User: The target is a protostome RB1-inducible coiled-coil protein 1, possibly just one domain of it: MLYVFLVDTGTMLTFDMNLAMESVSKLQTVISRACHISEDKQVLLISGGESLDPHARVGRYSAGTDTNPIYLFSKTTIEAATPPSPSVHHGSGKDLLTGQ

The starting binder is this nanobody: QVQLVESGGGLVQAGGSLRLSCAASGSNFRINVVGWYRQAPGKQRDFLAVIGRDGGAGYADSVKGRFTISRDNAKNTAYLQMNSLKVEDTAVYYCAASIEDDPDALYWGQGTQVTVSS

Predicted complex (target, then binder):
């Protein structure tokens, strides 16, 4: 299983391991369907704070295990905590089913 | 130019083992993420296993515990050790890889036939 920890709710999400061969933008589309955070509101990090590049393969990052998951934050939660700051976001797919 | 070459396929009896290799050749490049897939006649291609550059591996549930992916970065090669083979494992096996210089591209090997007889 590919493990993604949704920090906002303390929830460990699991996905098919085949996503490790896909782009980060594809992972964002699958996440959007699973937990209803649109791709443009997702922040994906690994331990040490590195952001996942939407064009890279998910498996490039040494993360996604149950003990070292990919970390997911919602920009909506971050923006509510720091409202005056403009958001910077990497673009991705838009459609729920094919947001791909 | 990246070329991936699978080897190690063949005929094996049920319960047997095979080790597949995926060697990347070409100029100065390093394989990054490597995956193994298989396709039986008339079926969709199935994901089997993935290994990242640092050796972190993941498996499809259908092969977990029987198949092991590994890599030798000095040889720019990945391996799939297949144990406890079953007739339903009969397929063409493919490796796929990205490279560090072009992480967006995914390169595919030609495939190697694995046939498991009862």
């Amino acid at each position: 299983m590919l493990y993604v920890f949704l920090v906002d709710t303390g929830t460990m999400l699991t996905f098919d391991m085949n996503l490790a061969m896909e782009s980060v933008s594809k992972l964002q589309t699958v996440i959007s369907r699973a937990c209803h955070i649109s791709e443009d509101k997702q922040v994906l990090l690994i331990s040490g704070g590195e952001s996942l590049d939407p064009h890279a393969r998910v498996g490039r990052y040494s993360a996604g295990t149950d003990t070292n998951p990919i970390y997911l934050f919602s920009k909506t939660t971050i923006e509510a905590a720091t409202p005056p700051s403009p958001s910077v976001h990497h673009g991705s797919g838009k459609d729920l089913l094919t947001g791909q | 130019q990246v070329q991936l070459v699978e080897s190690g396929g063949g005929l094996v009896q049920a319960g047997g083992s095979l080790r597949l290799s995926c060697a990347a050749s070409g100029s100065n490049f390093r394989i990054n993420v490597v995956g193994w897939y298989r396709q039986a006649p008339g079926k969709q291609r199935d994901f089997l296993a993935v290994i990242g550059r640092d050796g972190g591996a993941g498996y499809a549930d259908s092969v977990k515990g029987r198949f092991t992916i590994s890599r030798d970065n000095a040889k720019n090669t990945a391996y799939l050790q297949m144990n406890s083979l079953k007739v339903e494992d009969t397929a063409v096996y493919y490796c796929a890889a990205s490279i560090e210089d072009d992480p967006d591209a995914l390169y595919w090997g030609q495939g190697t036939q694995v046939t498991v007889s009862s």

How does it sit on the target?

Expert: The structures and binding effects here are all computed, not measured, and may be mistaken. Numbering is sequential along each chain, with no antibody scheme.

The binder's Val33, Tyr37, Phe47 and Val50 gather around target Met21, in a helical patch that includes Met17, Asn18 and Ala20. Binder Val33 also meets target Gly59 and Arg60, and binder Asn32 rests against that arginine. In CDR2, Asp54 hydrogen-bonds to target Ser62. In CDR3, Asp104 lies against target His55 and bonds through its backbone to target Arg57.

User: Will tyrosine in place of the binder's Glu100 let it engage the target more strongly?

Expert: No, far less strongly, by prediction. Glu100, in CDR3, has no steady target contact, yet the variant cannot be placed with confidence. The contacts don't explain the loss. The starting design is still the current lead.

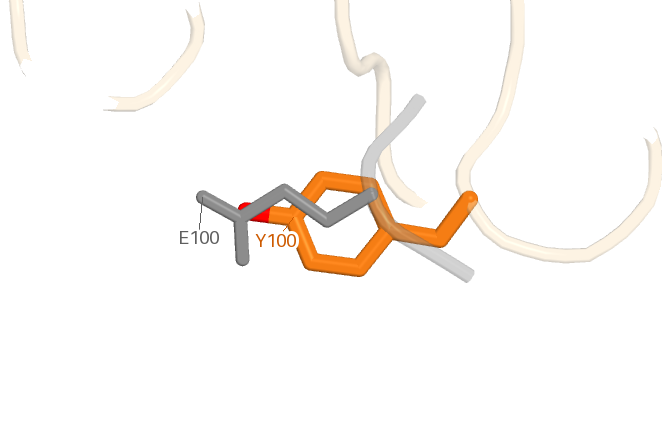
Tyrosine in place of Glu100, with no target residue near enough to draw; close-ups show old side chains in gray, new ones in orange and target residues in blue. Here and below, any dashes link polar atoms that lie close in one sampled model; the text goes by what most predictions agree on, which may be fewer bonds.

User: Do arginine in place of Tyr59 and glutamate in place of Asp104 compromise binding relative to the current lead?

Expert: No, the variant roughly matches it in predicted binding. Either residue at binder position 59 only grazes target Met17. The longer Glu104 keeps aspartate's contacts and adds a hydrogen bond to target His55, while binder Asn32 leaves target Arg60. Neither edit is kept.

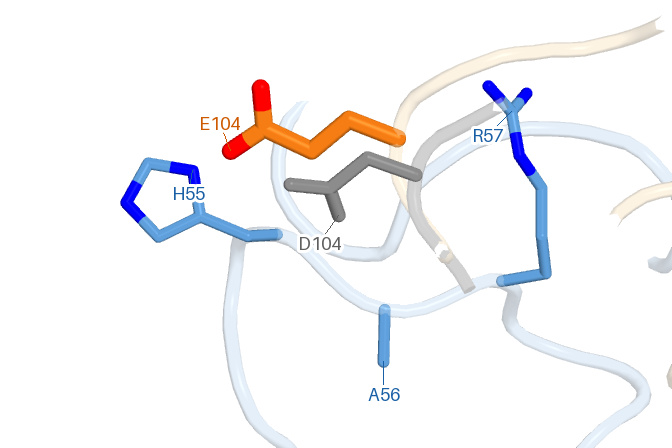
Glutamate in place of Asp104, with target His55, Ala56 and Arg57.

User: Characterise the effect of isoleucine in place of Val33 with asparagine in place of Asp54.

Expert: Unfavourable: predicted binding suffers. The original residues contact target Met21, Gly59, Arg60 and Ser62, whereas the variant has no reliable pose. Isoleucine's extra carbon may crowd the interface, but the trial cannot separate the two edits.

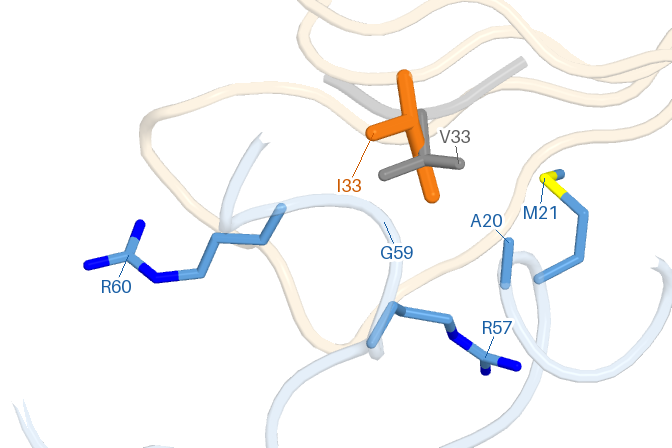
Isoleucine in place of Val33, with target Met21, Gly59 and Arg60.

User: Is glutamine in place of Leu106 deleterious to binding?

Expert: Yes, it is predicted to be. This CDR3 leucine only brushes target Met21 and Arg57, but with glutamine the binder's placement becomes uncertain. A polar amide may be a poor neighbour for the greasy methionine.

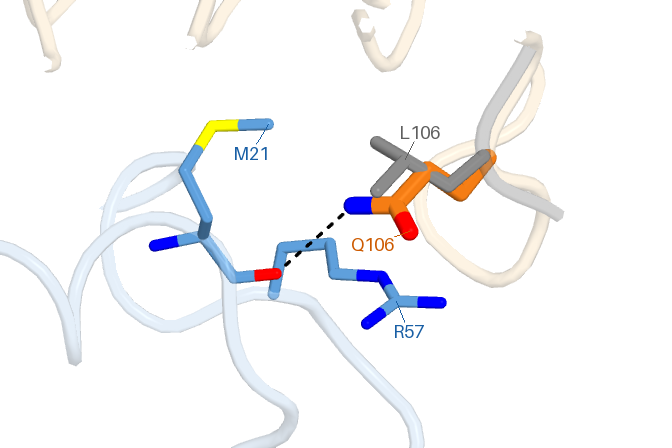
Glutamine in place of Leu106, with target Met21 and Arg57.

User: Will phenylalanine in place of Gly35 and leucine in place of Asp54 strengthen engagement?

Expert: No, it is expected to be much weaker. Binder Gly35, in CDR1, lies just within reach of target Met21, where a ring may not fit, and leucine cannot make aspartate's hydrogen bond to target Ser62. No dependable pose emerges, and either edit could be responsible.

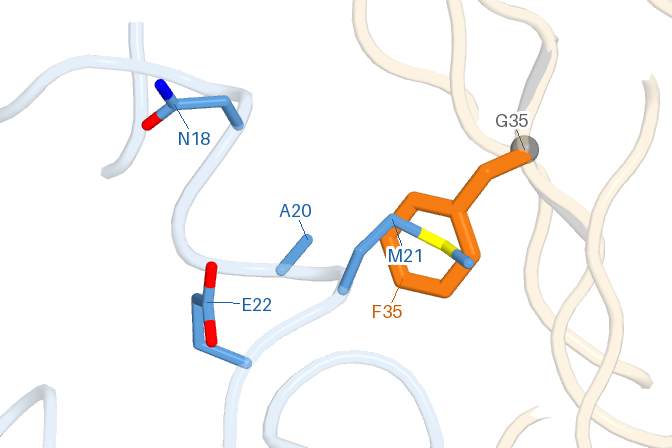
Phenylalanine in place of Gly35, laid onto the earlier design's pose, with target Asn18, Ala20, Met21 and Glu22.

User: Does proline in place of Ala105 compromise binding?

Expert: No, it is a predicted improvement, and this variant becomes the current lead. Both residues barely reach target Arg57. Next door, however, binder Leu106 now settles against target Met21, while binder Asn32 and Asp104 lose their packing on target Arg60 and His55 respectively. Proline restricts the backbone, so it may hold CDR3 in a useful shape.

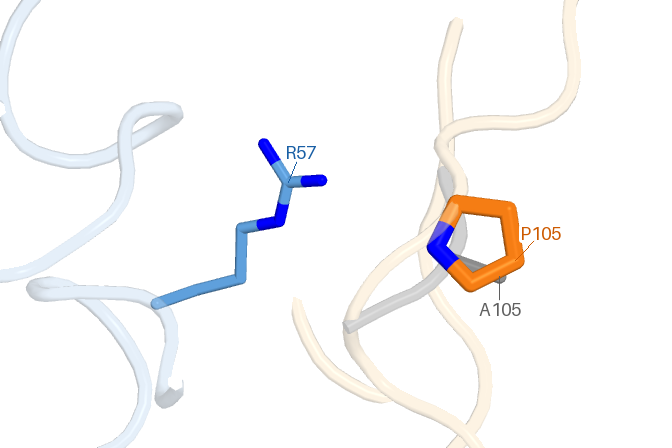
Proline in place of Ala105, with target Arg57.

User: What is the effect of leucine in place of Val33 with serine in place of Gly35?

Expert: Very unfavourable: modelled binding suffers badly. Both binder positions face target Met21, valine closely and glycine marginally, and the variant finds no convincing pose. Both edits add bulk, which suggests tight space without showing which matters more.

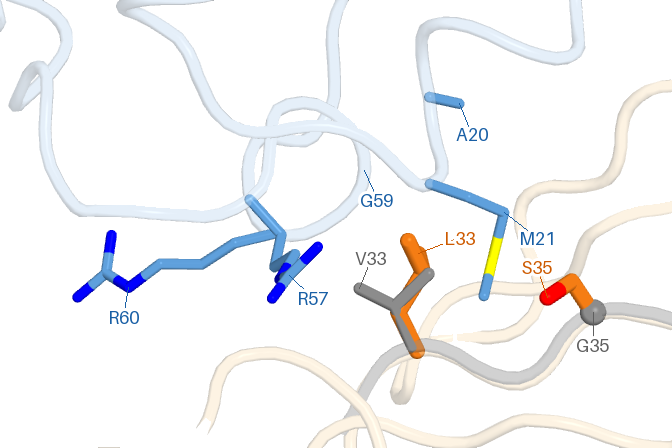
Leucine in place of Val33 and serine in place of Gly35, laid onto the earlier design's pose, with target Met21, Gly59 and Arg60.

User: Is phenylalanine in place of Gly52 deleterious?

Expert: No, it is predicted to be highly advantageous. The CDR2 glycine scarcely meets target Gly59, whereas the ring lies against target Met17, Ala20, Gly59, Ser62 and Ala63. These mostly small residues seem to line a hollow that a flat hydrophobic side chain can fill.

Binder Pro103 also gains contact with target Ala56 and Arg60. Binder Asp54 trades its hydrogen bond to target Ser62 for packing, and binder Phe47 leaves target Met21. The current lead now carries Phe52 and Pro105.

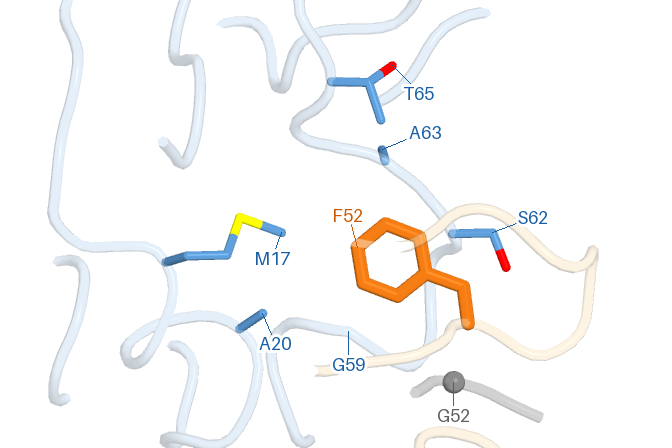
Phenylalanine in place of Gly52, with target Met17, Ala20, Gly59, Ser62 and Ala63.

User: Will isoleucine in place of Ser98 give stronger engagement?

Expert: No, the prediction is far weaker binding. The CDR3 serine hardly reaches target Arg57, while isoleucine presses on target Met21, Arg57, Gly59 and Arg60, and the pose shifts. Binder Asn32 gains a bond to the backbone of target Arg60. But binder Val50 loses target Ala20, and binder Phe52 moves off target Gly59 and Ser62 onto Thr65. The added bulk seems to displace a better fit.

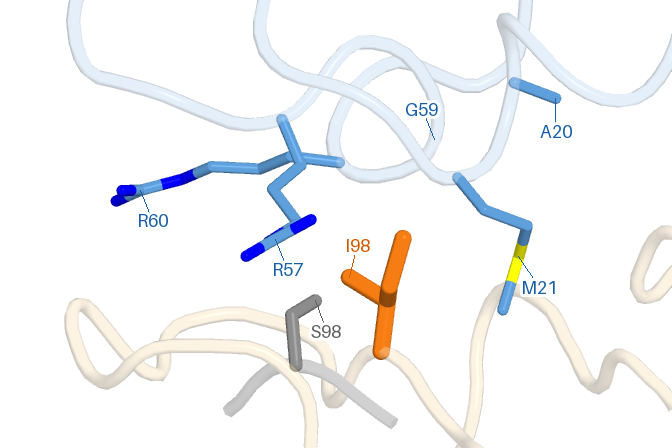
Isoleucine in place of Ser98, with target Met21, Arg57, Gly59 and Arg60.

User: Does tryptophan in place of Phe52 compromise binding?

Expert: Yes, severely, according to the prediction. Tryptophan keeps the phenylalanine's partners, reaches target Leu2 and hydrogen-bonds to the backbone of target Ala63. Elsewhere, binder Tyr37, Pro103 and Asp104 come away from target Met21, Ala56 and His55 respectively. The larger ring may prop the two surfaces apart.

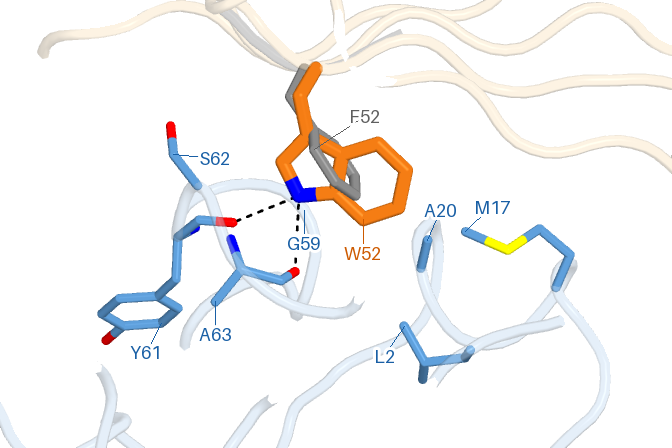
Tryptophan in place of Phe52, with target Leu2, Met17, Ala20, Gly59, Ser62 and Ala63.

User: Characterise the effect of phenylalanine in place of Leu106.

Expert: Unfavourable: computed binding drops sharply. The ring meets target Met21 and Arg57 just as leucine does, but binder Asp104 loses contact with target His55 and its backbone bond to target Arg57. Since glutamine also fares poorly here, the position appears to need leucine's shape as well as its hydrophobicity.

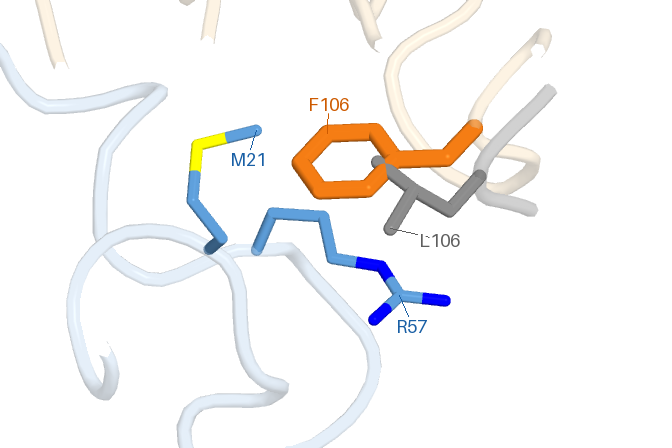
Phenylalanine in place of Leu106, with target Met21 and Arg57.

User: Is alanine in place of Phe52, together with asparagine in place of Gly58, deleterious?

Expert: Yes, strongly so in the prediction. Alanine gives up the ring's contacts and meets only target Arg60. Binder Asn58 rests on target Met17, which glycine merely skims, and bonds to the backbone of target Gly64. Binder Asp54 and Asp61 gain hydrogen bonds too, while binder Val50 loses target Met17. The new polar contacts apparently cannot replace the lost packing.

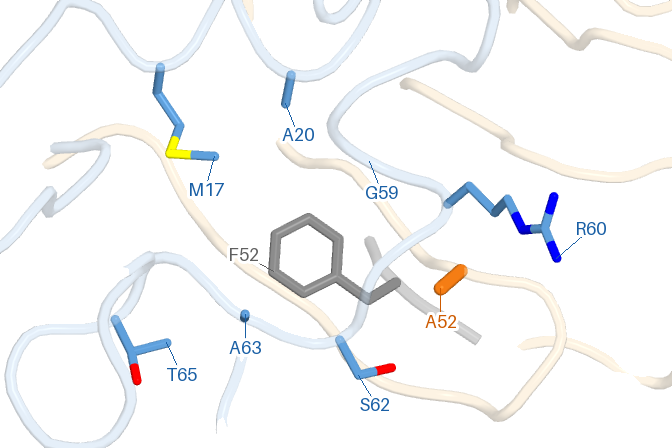
Alanine in place of Phe52, with target Met17, Ala20, Gly59, Arg60, Ser62 and Ala63.

User: Will alanine in place of Phe52, on its own, let the binder engage more strongly?

Expert: No, much less strongly, as modelled. Alanine just grazes target Gly59, and binder Asp54 no longer rests on target Ser62. Removing the ring is thus enough for a large loss, presumably by emptying the hollow. Phe52 stays.

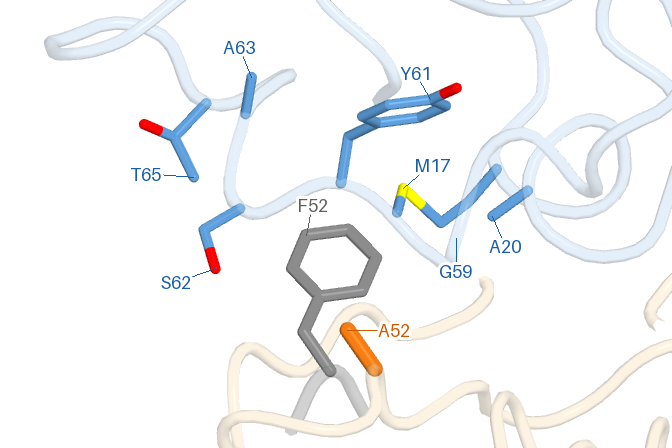
Alanine in place of Phe52, with target Met17, Ala20, Gly59, Ser62 and Ala63.

User: Do methionine in place of Val33 and tyrosine in place of Val34 compromise binding?

Expert: Yes, predicted binding falls. Methionine adds target Arg57 to valine's contacts with target Met21 and Gly59, while binder position 34 stays marginal. Binder Phe47 regains target Met21, but binder Val50 loses target Ala20, and binder Phe52 loses target Met17 and Ala63. Extra bulk in CDR1 may unseat CDR2, though neither edit can be singled out.

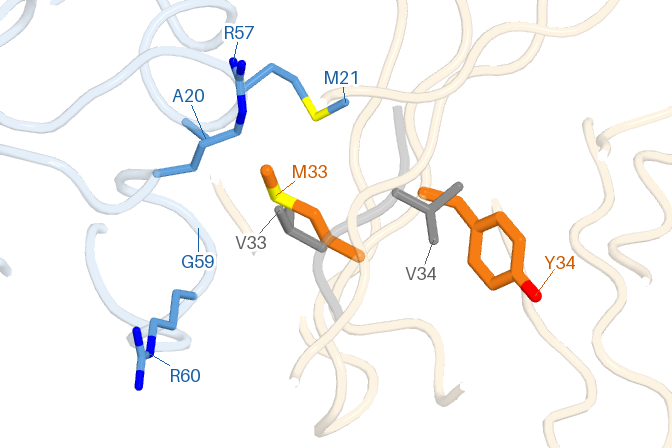
Methionine in place of Val33 and tyrosine in place of Val34, with target Met21, Arg57 and Gly59.

User: What is the effect of asparagine in place of Asp54 with leucine in place of Ala57?

Expert: Favourable: predicted binding improves, and both edits join the current lead. Binder Asn54 still rests on target Ser62 and now hydrogen-bonds to its backbone, plausibly because an amide can donate a hydrogen where aspartate cannot. Binder Leu57 lightly touches target Met17 and Thr65, where alanine has no steady contact. Either edit or both could supply the gain.

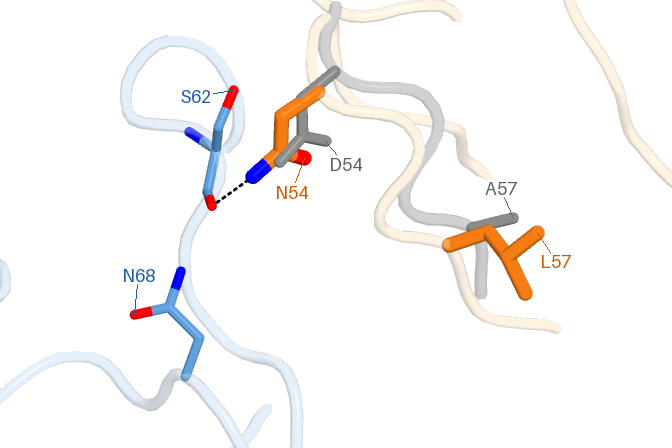
Asparagine in place of Asp54 and leucine in place of Ala57, with target Ser62 and Asn68.

User: Is aspartate in place of Asn54, with leucine in place of Pro103, deleterious?

Expert: No, the pair is predicted to be neutral. Aspartate loses the backbone bond to target Ser62. Leucine keeps proline's packing on target Ala56 and Arg60 and its backbone-to-backbone bond with target Arg57, and the backbone of binder Asp102 gains a bond to target Arg60. The changes may offset each other, or each may matter little. Neither is kept.

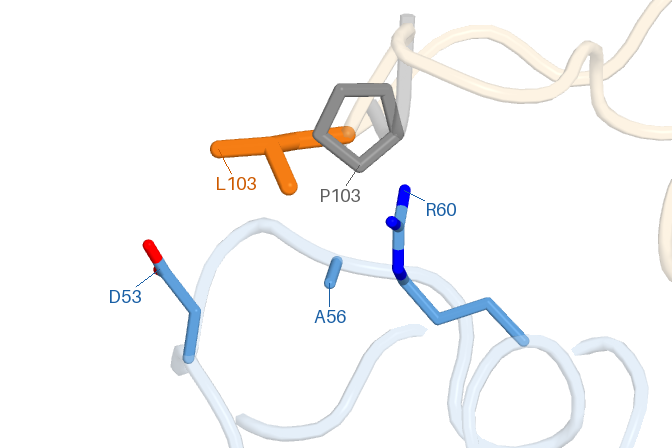
Leucine in place of Pro103, with target Asp53, Ala56 and Arg60.

User: Will threonine in place of Ala97 and valine in place of Ile99 make engagement stronger?

Expert: No, it is expected to be about as strong. Neither CDR3 position touches the target steadily, before or after, which fits the lack of effect. The current lead stands.

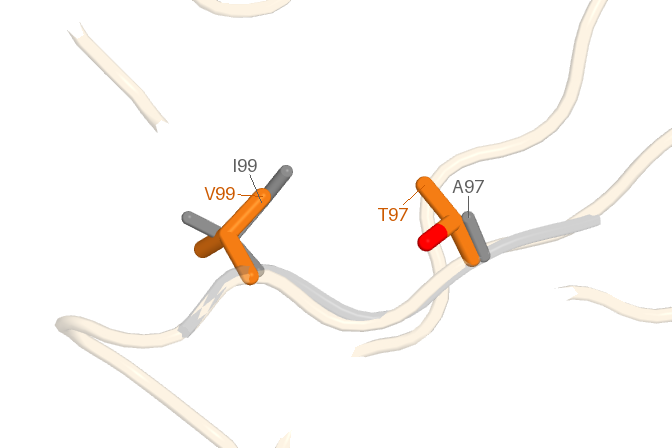
Threonine in place of Ala97 and valine in place of Ile99, with no target residue near enough to draw.

User: Does serine in place of Ala96 compromise binding?

Expert: No, it about matches the current lead in the prediction. Both small side chains sit at the fringe of target Met21, so the added hydroxyl seems to change little. The edit is not carried forward.

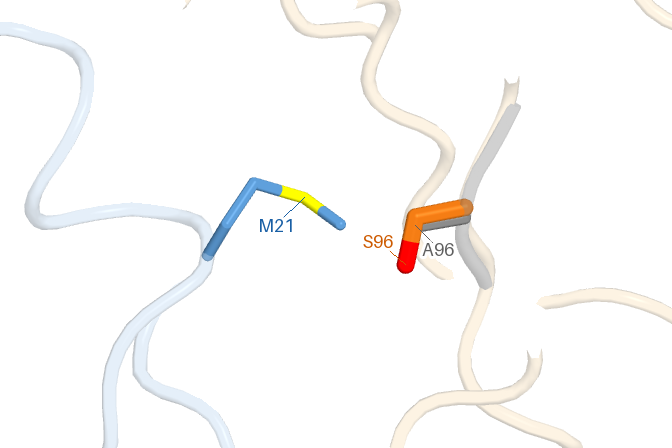
Serine in place of Ala96, with target Met21.

User: Which design comes out best overall?

Expert: The one carrying Phe52, Asn54, Leu57 and Pro105. It has a confidently modelled interface and is predicted to bind far better than the start: QVQLVESGGGLVQAGGSLRLSCAASGSNFRINVVGWYRQAPGKQRDFLAVIFRNGGLGYADSVKGRFTISRDNAKNTAYLQMNSLKVEDTAVYYCAASIEDDPDPLYWGQGTQVTVSS

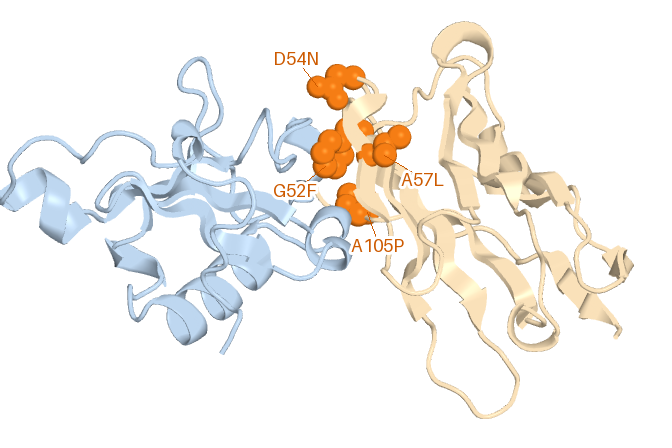
The whole final complex, target pale blue and binder pale orange, with side chains that differ from the start as orange spheres.

User: What does this target want from a binder?

Expert: The predictions favour hydrophobic cover for target Met21, from binder Val33, Tyr37, Phe47, Val50 and Leu106, with Phe47 and Val50 also covering target Met17. At binder position 52 they favour phenylalanine, seated against target Ala20, Gly59, Ser62 and Ala63. Glycine and alanine seem too small there, and tryptophan too large. Nearby, Asn54 and Leu57 help as a pair.

CDR3 holds the target's stretch from His55 to Arg60 through packing by Pro103 and Asp104 and backbone bonds from those two and Glu100. Proline is favoured at binder position 105, while leucine at 103 and glutamate at 104 are tolerated in the pairs tried.

The predictions argue against isoleucine at binder position 98, tyrosine at 100, and glutamine or phenylalanine at 106. Larger residues at binder positions 33 and 35 also look risky, though they appear only in paired edits. Above all, avoid gaining a local contact at the cost of the packing around it.